Engineer: This site on ribosomal RNA small subunit methyltransferase H mixes basic side chains with acidic and nonpolar ones, so a binder must negotiate several kinds of chemistry at once. We start from a 69-residue minibinder.

Target: MTAQQDFHFPVLLRQTVEYLLTNPDGIYVDGTVGGGGHAYQVLSGLGERGRLIAIDQDPEAIQAAKRRLSLFGEKVSFHLSGFQNLPAILQQQGIEAVDGILLDLGVSSHQLDSPRRGFSYRFRGPLDMRMNPQAQKTAWQVVNTYPEEELVAVFRRYGEEKMAAKIAHRICQQRGKEKIEDTFQLRRIIESVTYTSKPQKILSRIFQAIRIEVNGELEILRPSVEQCINLLKAGGRLCIISYHSLEDRTIKSLFIQYSKGCICPPRLPTCVCGGKKILKLIAKRPILPSEEEKKANRRARSAKLRVAEKTADSK

Starting binder: NKEKEKLIKELKKLIEEIFKIEDKIDKLLEKYEKEGEEGKEIVEELVKAIVKLEEVEDKKREVINKLMQ

Modelled complex:
């Protein structure tokens, strides 16, 4: 849960919209619309011909966004999909390129508040954690079937958790006796190892790590960002908000790589990527929330905004 | 089970290699952010490390798939 009501507070709202909205009559994409917080502000800044394409893979998010954005009428269209499918969505709309794309990564407040989805240690629910309920991999499979070594790697890489090895070992001990079926069973296992009266940080890191693995969040990120870069008009901007170090690493690395112009491996004798369209980094360093925003919104604490602009470089 | 033990040993090696490559990438990115070290060499090293990381990740996924069968 956020520090406020269960309505989402858009992270880095003002900064994101200011960087994103370069042409009020342009076409914009919110690839992770959630409850519509950023989208509301974008739509409010659009001119008469401006449009927003709103995407989310979570049906509950789409419904919330439809309610919040209803006053904008046909200026916004809604698409129940993952942002990795943006090329197909734009093709269906007859759109070849857009003026800006926003990706706000991570879990929404709706997902955290849905006990039956299993995203939060705060509610008893199944070990699920799927953002798309039709997907095959669940948290149950990760927790009960992964080799101990891979569980350690998942917790260290995606959760940055110092106690990863101890937690993974205890999970494997318990699942050898009886499968771990719900979020509270998993929570109790983690608490039994951590020896702290305030285990919330460790629990958050482990649940986040499992969610990232369940949803392939890092596997789809690189190709999706590359697709977004290709779909920008010259002068269009890609704004990405990330919430953990591996997301940020992926985004930073891609932005740096594409600011070079060619994405081919350095050892190739000729360029095979056709990379004539490249990025200009609008900010070399990530844009961070103020201390006031971090105090008011727990989702903002690890947030980083990166912004890049599509150039018209012919090379 | 002996095949399983070999796969687990291979998995451990691949995970260790992943962490080493990720540490190298983090250090290169820190250099890049500190202005004055934006040279072509830093970007070239970064791209090489990313390509290697993807190769090792693919191998790790293959090993995990075999272990899960």
């Amino acid at each position: 849960m956020t520090a406020q009501q269960d309505f989402h507070f858009p992270v880095l709202l003002r900064q994101t919209v200011e960087y994103l909205l370069t042409n009020p009559d342009g076409i914009y994409v919110d690839g992770t619309v959630g409850g519509g917080g950023h989208a509301y502000q974008v739509l409010s800044g659009l001119g008469e011909r401006g449009r927003l394409i709103a995407i989310d893979q979570d049906p509950e998010a789409i419904q919330a966004a439809k309610r919040r954005l209803s006053l904008f009428g046909e200026k916004v269209s809604f698409h129940l999909s993952g942002f990795q499918n943006l090329p197909a969505i734009l093709q269906q709309q007859g759109i070849e390129a857009v003026d800006g794309i926003l990706l706000d990564l991570g879990v929404s407040s709706h997902q955290l508040d849905s006990p039956r989805r299993g995203f939060s240690y705060r509610f008893r629910g199944p070990l699920d954690m799927r953002m798309n309920p039709q997907a095959q991999k669940t948290a149950w499979q990760v927790v009960n079937t992964y080799p101990e070594e891979e569980l350690v790697a998942v917790f260290r890489r995606y959760g940055e958790e110092k106690m990863a090895a101890k937690i993974a070992h205890r999970i494997c001990q318990q699942r050898g006796k009886e499968k771990i079926e719900d979020t509270f069973q998993l929570r109790r296992i983690i608490e039994s190892v951590t020896y702290t009266s305030k285990p919330q940080k460790i629990l958050s890191r482990i649940f986040q790590a499992i969610r990232i693995e369940v949803n392939g969040e890092l596997e789809i990120l690189r190709p999706s960002v590359e697709q977004c870069i290709n779909l920008l008009k010259a002068g269009g901007r890609l704004c990405i908000i990330s919430y953990h170090s591996l997301e940020d690493r992926t985004i930073k690395s891609l932005f740096i790589q594409y600011s070079k112009g060619c994405i081919c491996p350095p050892r190739l004798p000729t360029c095979v990527c056709g990379g004539k369209k490249i990025l200009k980094l609008i900010a070399k360093r990530p844009i961070l929330p103020s201390e006031e925003e971090k105090k008011a919104n727990r989702r903002a604490r690890s947030a980083k905004l990166r912004v890049a602009e599509k150039t018209a470089d012919s090379k | 089970n002996k095949e399983k033990e070999k796969l687990i040993k291979e998995l451990k090696k691949l995970i260790e290699e992943i962490f080493k490559i990720e540490d190298k990438i983090d250090k290169l990115l820190e250099k890049y952010e500190k202005e004055g070290e934006e040279g072509k060499e830093i970007v070239e090293e970064l791209v090489k490390a990313i390509v290697k990381l993807e190769e090792v990740e693919d191998k790790k996924r293959e090993v995990i798939n075999k272990l899960m069968q």

Analyst: Every structure and binding outcome here is computed, not measured.

Engineer: How would I18→T, E22→N, V43→E and M68→Y change the interaction?

Analyst: They are predicted to weaken it greatly. Originally, binder I18 rests against target R157, E22 forms salt bridges with target R157 and R249, V43 meets target I256 and K260, and M68 meets target T145 and Y146. The variant cannot be placed reliably, and no single mutation can be blamed.

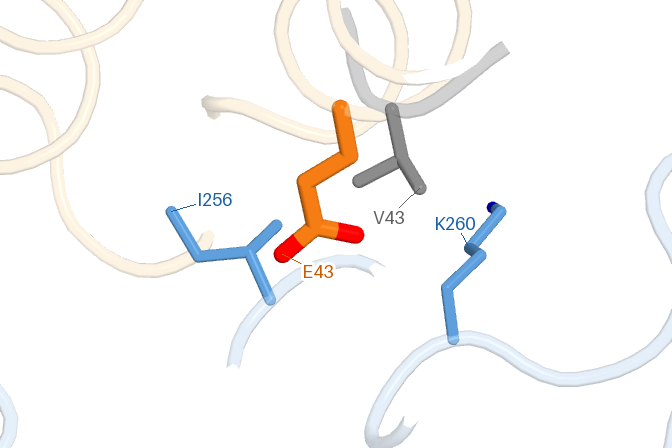
Binder V43→E, with the old side chain gray, the new one orange, and target I256 and K260 blue. Throughout, dashed lines are the polar contacts of just the one model drawn; some don't hold up in repeat predictions, and the text doesn't count them.

Engineer: Do I15→M, E22→K, I25→M and E38→N disrupt association?

Analyst: Yes, modelled association suffers badly, leaving no dependable structure. Binder I15 normally touches target E149 and A153, I25 touches target R249, and loop residue E38 has no steady partner. Lysine at 22 would face arginines, so repulsion plausibly contributes.

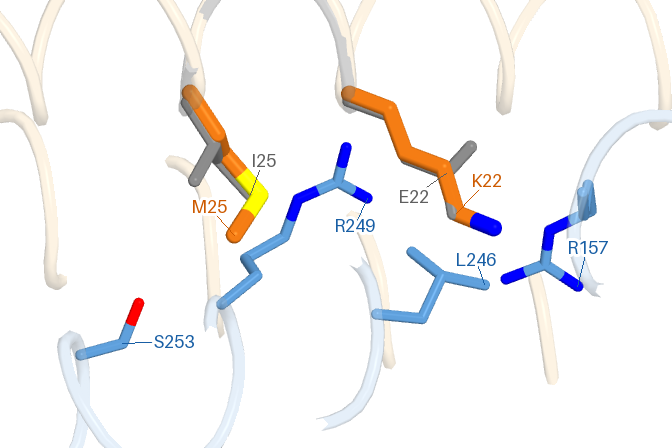
Binder E22→K and I25→M, overlaid on the earlier pose beside target R157 and R249.

Engineer: Would I8→R, E22→Q, E38→G and K60→T be a step backward?

Analyst: Yes, predicted binding is far worse, and the new contacts are uncertain. Binder I8 only grazes target E149, but K60 pairs with target E150. Removing the charges at 22 and 60 may be the main cost.

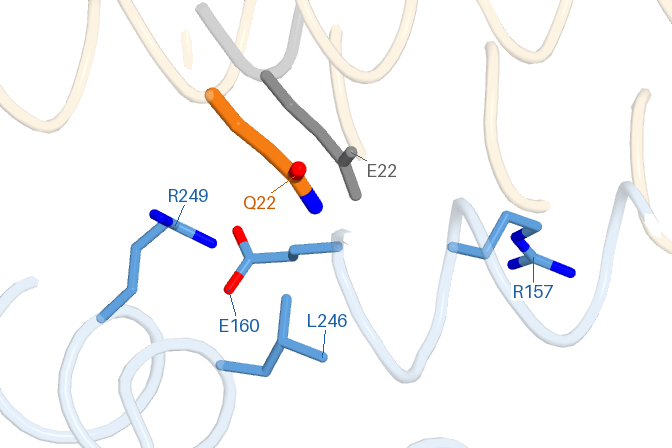
Binder E22→Q near target R157 and R249.

Engineer: If we make K12→E, do we lose affinity?

Analyst: Yes, predicted affinity falls. K12, in the binder's first helix, forms a salt bridge with target E149. Glutamate still touches that residue but puts like charges together, which probably explains the loss.

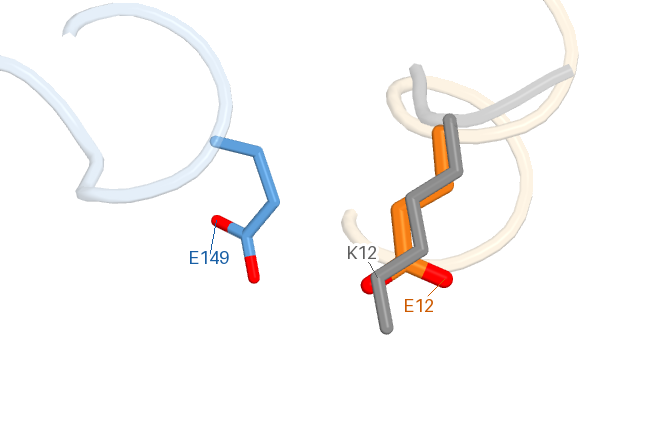
Binder K12→E beside target E149.

Engineer: What would E33→Q and E44→Q do to the interaction?

Analyst: They would weaken it sharply in the prediction, with no clear binding arrangement. Binder E33 pairs with target K252, whereas E44 has no steady contact. That points toward the lost charge at 33, without isolating it.

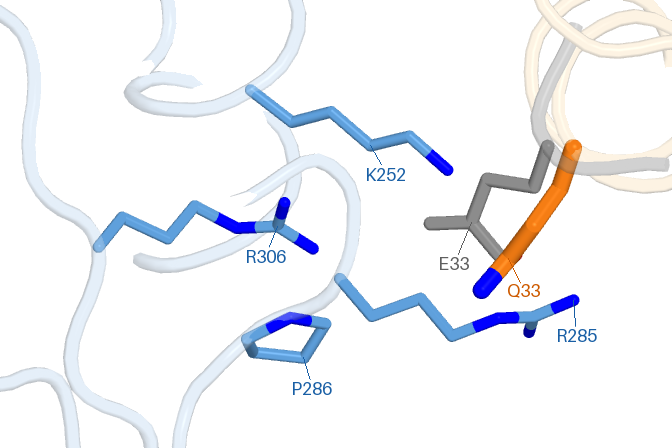
Binder E33→Q near target K252, R285 and R306.

Engineer: Does E22→L alone disrupt association?

Analyst: Yes, computed association weakens. Leucine lies against target R157 but gives up the salt bridges to it and R249. Binder E16 gains a salt bridge to target R156, while K12 loses its own to target E149. Nonpolar contact apparently cannot replace the acid.

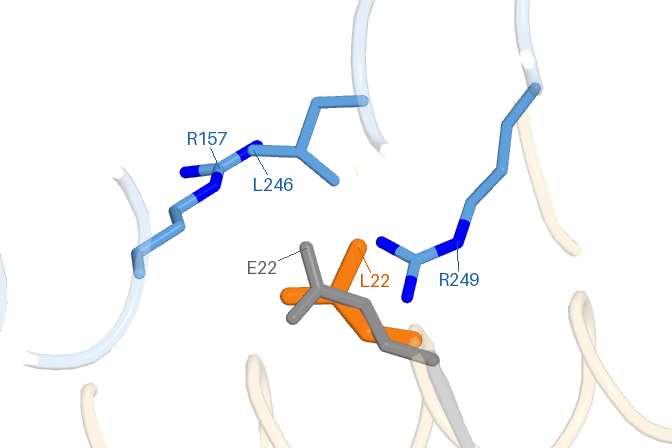
Binder E22→L beside target R157, L246 and R249.

Engineer: Would L11→H with E22→Y set the binder back?

Analyst: Yes, predicted binding worsens greatly, and the binder's placement is unresolved. Binder L11 normally sits against target P147 and E149. Histidine is more polar, and tyrosine puts a bulky neutral ring by the target's arginines, so either could hurt.

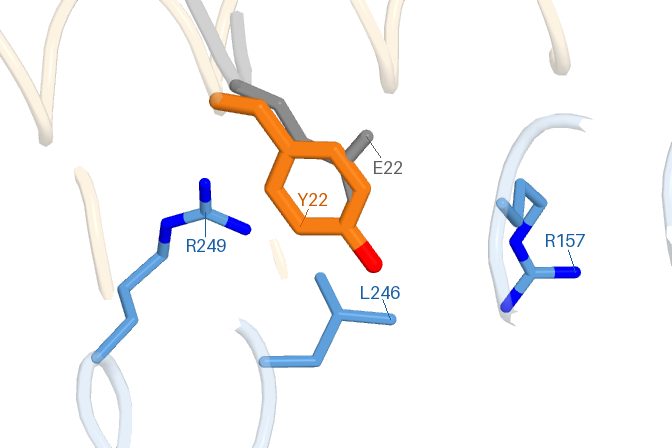
Binder E22→Y near target R157 and R249.

Engineer: Do we lose affinity with E22→M?

Analyst: Yes, expected affinity drops steeply. Methionine, like leucine, cannot form salt bridges with target R157 and R249, again suggesting that charge matters. Without a trustworthy structure, the contacts cannot explain why it fares worse than leucine.

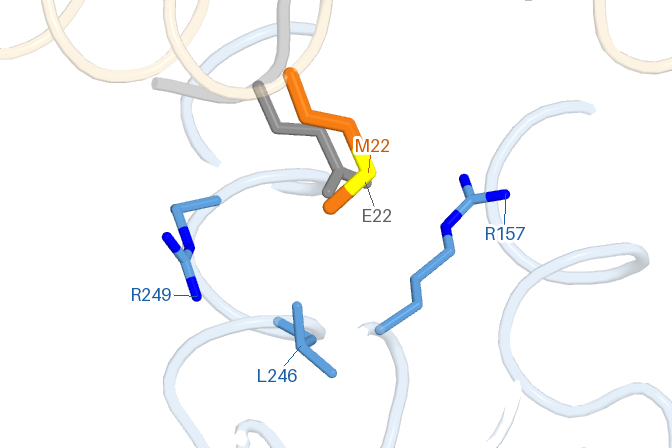
Binder E22→M near target R157 and R249.

Engineer: How would E33→D change the interaction?

Analyst: It is predicted to strengthen it, so this variant replaces the start as the running best. The shorter acid keeps the salt bridge to target K252 while shedding the packing against it, and binder L11 loses contact with target E149. Those changes do not readily explain the gain.

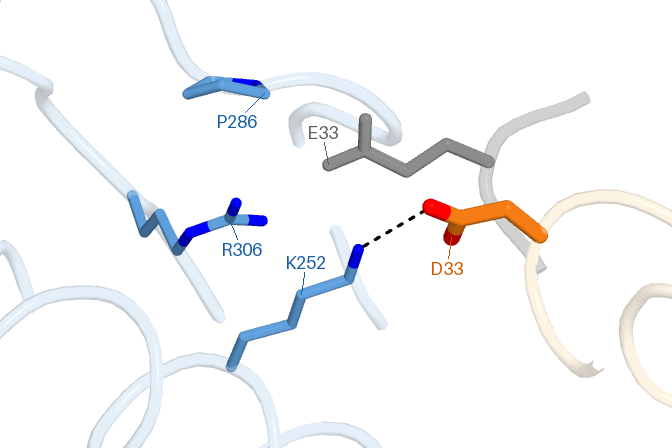
Binder E33→D near target K252, P286 and R306.

Engineer: Does adding K60→Q disrupt association?

Analyst: Yes, modelled association is weaker. K60, in the binder's second helix, pairs with target E150 despite lying near positive R157. Glutamine merely brushes R157, and binder L11 loses contact with target P147. The salt bridge seems worth the nearby repulsion here.

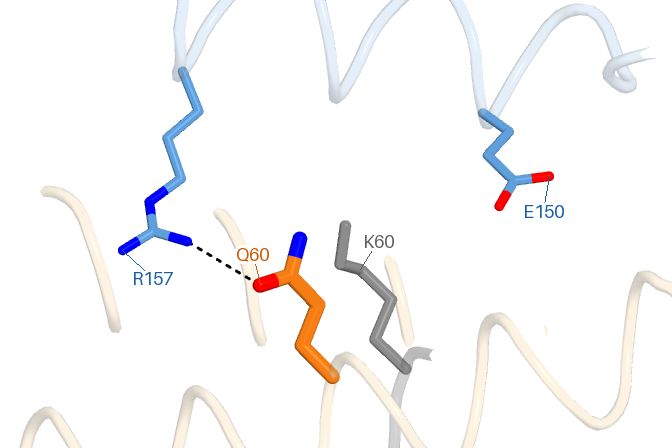
Binder K60→Q beside target E150 and R157.

Engineer: Would E44→I, E54→Q, K60→Q and M68→I be a step backward?

Analyst: No, the prediction is more like standing still, and the running best stays. Binder I44 and I68 retain contact with target I263 and Y146, respectively. Q54 touches target R222 without the former salt bridge, Q60 now hydrogen-bonds to target E150, and V47 reaches target I263. Something in this combination apparently offsets the cost of K60→Q.

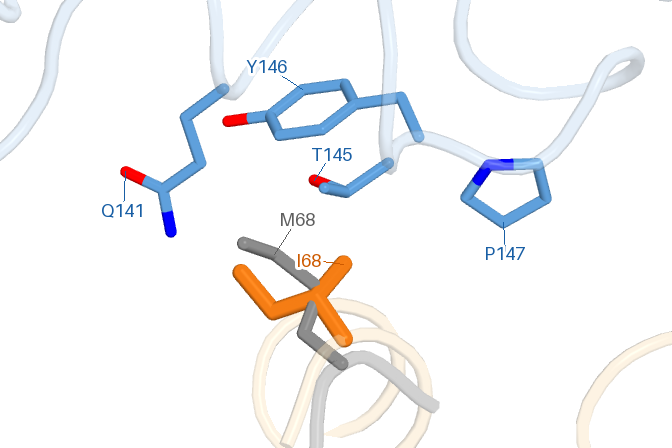
Binder M68→I near target T145, Y146 and P147.

Engineer: If we make I8→H, K40→I, E57→L and I64→V, do we lose affinity?

Analyst: No, we gain predicted affinity, and all four carry forward. Binder H8 hydrogen-bonds to target E149, which isoleucine hardly reaches. I40 keeps contact with target I263, and V64 with target P147 and E150. L57 gives up a salt bridge to target R157, but binder K60 no longer sits near that arginine. The hydrogen bond and reduced repulsion may help, though neither is isolated.

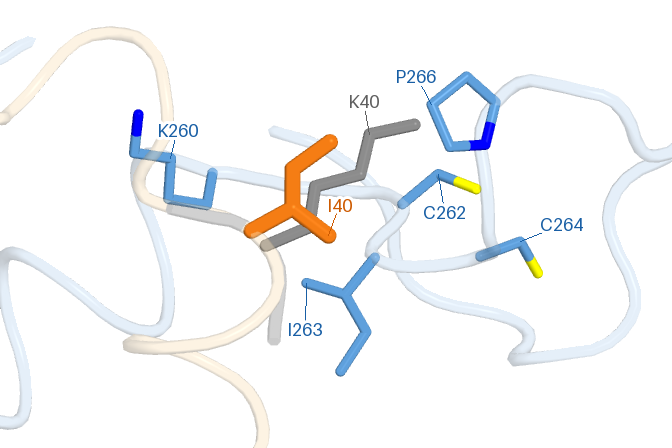
Binder K40→I near target K260, I263 and C264.

Engineer: How would E22→D and I50→E affect the interaction?

Analyst: They are expected to strengthen it, and both join the running best. Binder D22 preserves the salt bridges to target R157 and R249 and adds a backbone hydrogen bond with R249. E50 keeps isoleucine's contact with target R222, adding a salt bridge to it and a hydrogen bond to target S253. Both acids seem suited to this basic surface, but their contributions cannot be separated.

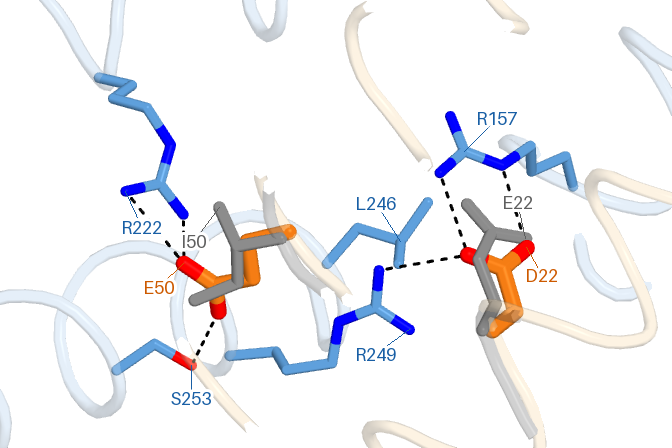
Binder E22→D and I50→E among target R157, R222, R249 and S253.

Engineer: Do H8→I, D22→E, I40→K and M68→K disrupt association?

Analyst: Yes, severely, according to the prediction. The reversions at 8 and 22 remove hydrogen bonds with target E149 and R249. Binder K68 keeps target Y146 but loses T145, and L11 loses target P147. New hydrogen bonds from binder K40 to the target's C264 backbone and from E50 to target Q257 apparently cannot compensate.

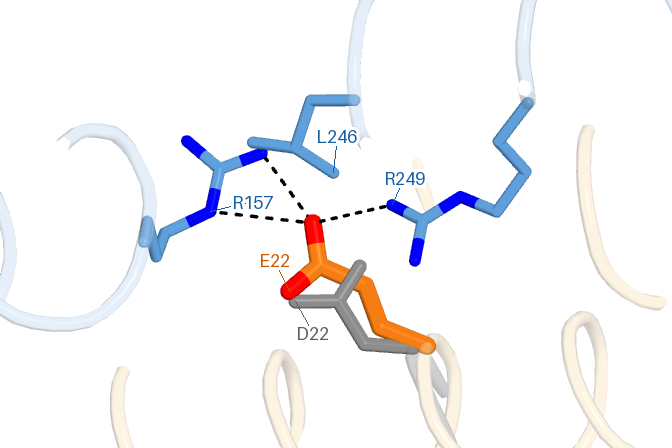
Binder D22→E beside target R157, L246 and R249.

Engineer: Would L11→K, I18→M, Y32→K and V64→E be a step backward?

Analyst: Yes, computed binding worsens greatly, with no credible placement. In the running best, L11 and V64 rest on target P147, I18 on target R157, and Y32 on target I256 and K260. Adding charge at packing positions may be costly, especially an acid at 64 beside target E150.

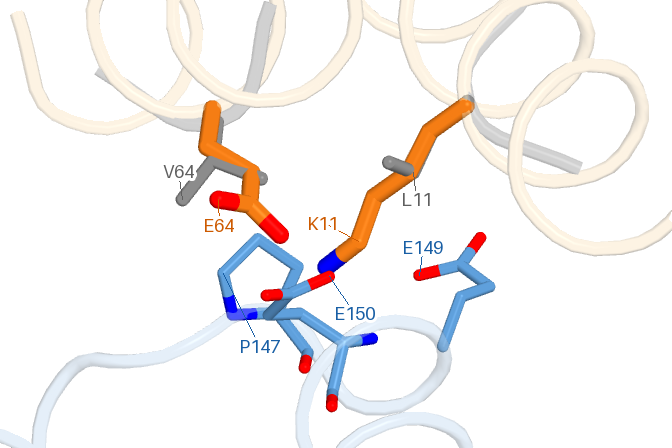
Binder L11→K and V64→E, overlaid on the earlier pose beside target P147, E149 and E150.

Engineer: Which design comes out best overall?

Analyst: The one carrying I8→H, E22→D, E33→D, K40→I, I50→E, E57→L and I64→V. Its predicted binding is far better than the start's, and its interface is modelled with confidence.

Final binder: NKEKEKLHKELKKLIEEIFKIDDKIDKLLEKYDKEGEEGIEIVEELVKAEVKLEEVLDKKREVVNKLMQ

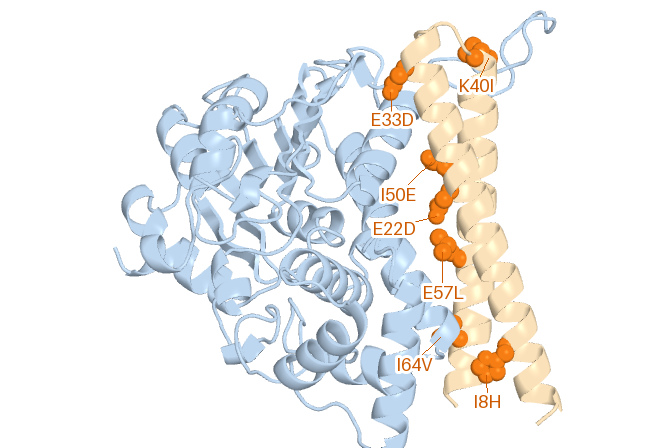
The final complex, with the target pale blue, the binder pale orange and side chains that differ from the start as orange spheres.

Engineer: What does this target want from a binder?

Analyst: The predictions favor acids facing its basic residues: binder 22 against target R157 and R249, aspartate at 33 against target K252, and probably glutamate at 50 against target R222. Near target E149 and E150, they favor lysines at binder 12 and 60, and possibly histidine at 8. Nonpolar side chains at binder 11, 64 and 68 cover the target's T145 to P147 loop, though their support comes only from combined mutations. Avoid removing the negative charge at 22 or placing an acid at 12, and be wary of neutralizing 33 or adding charge to those nonpolar positions.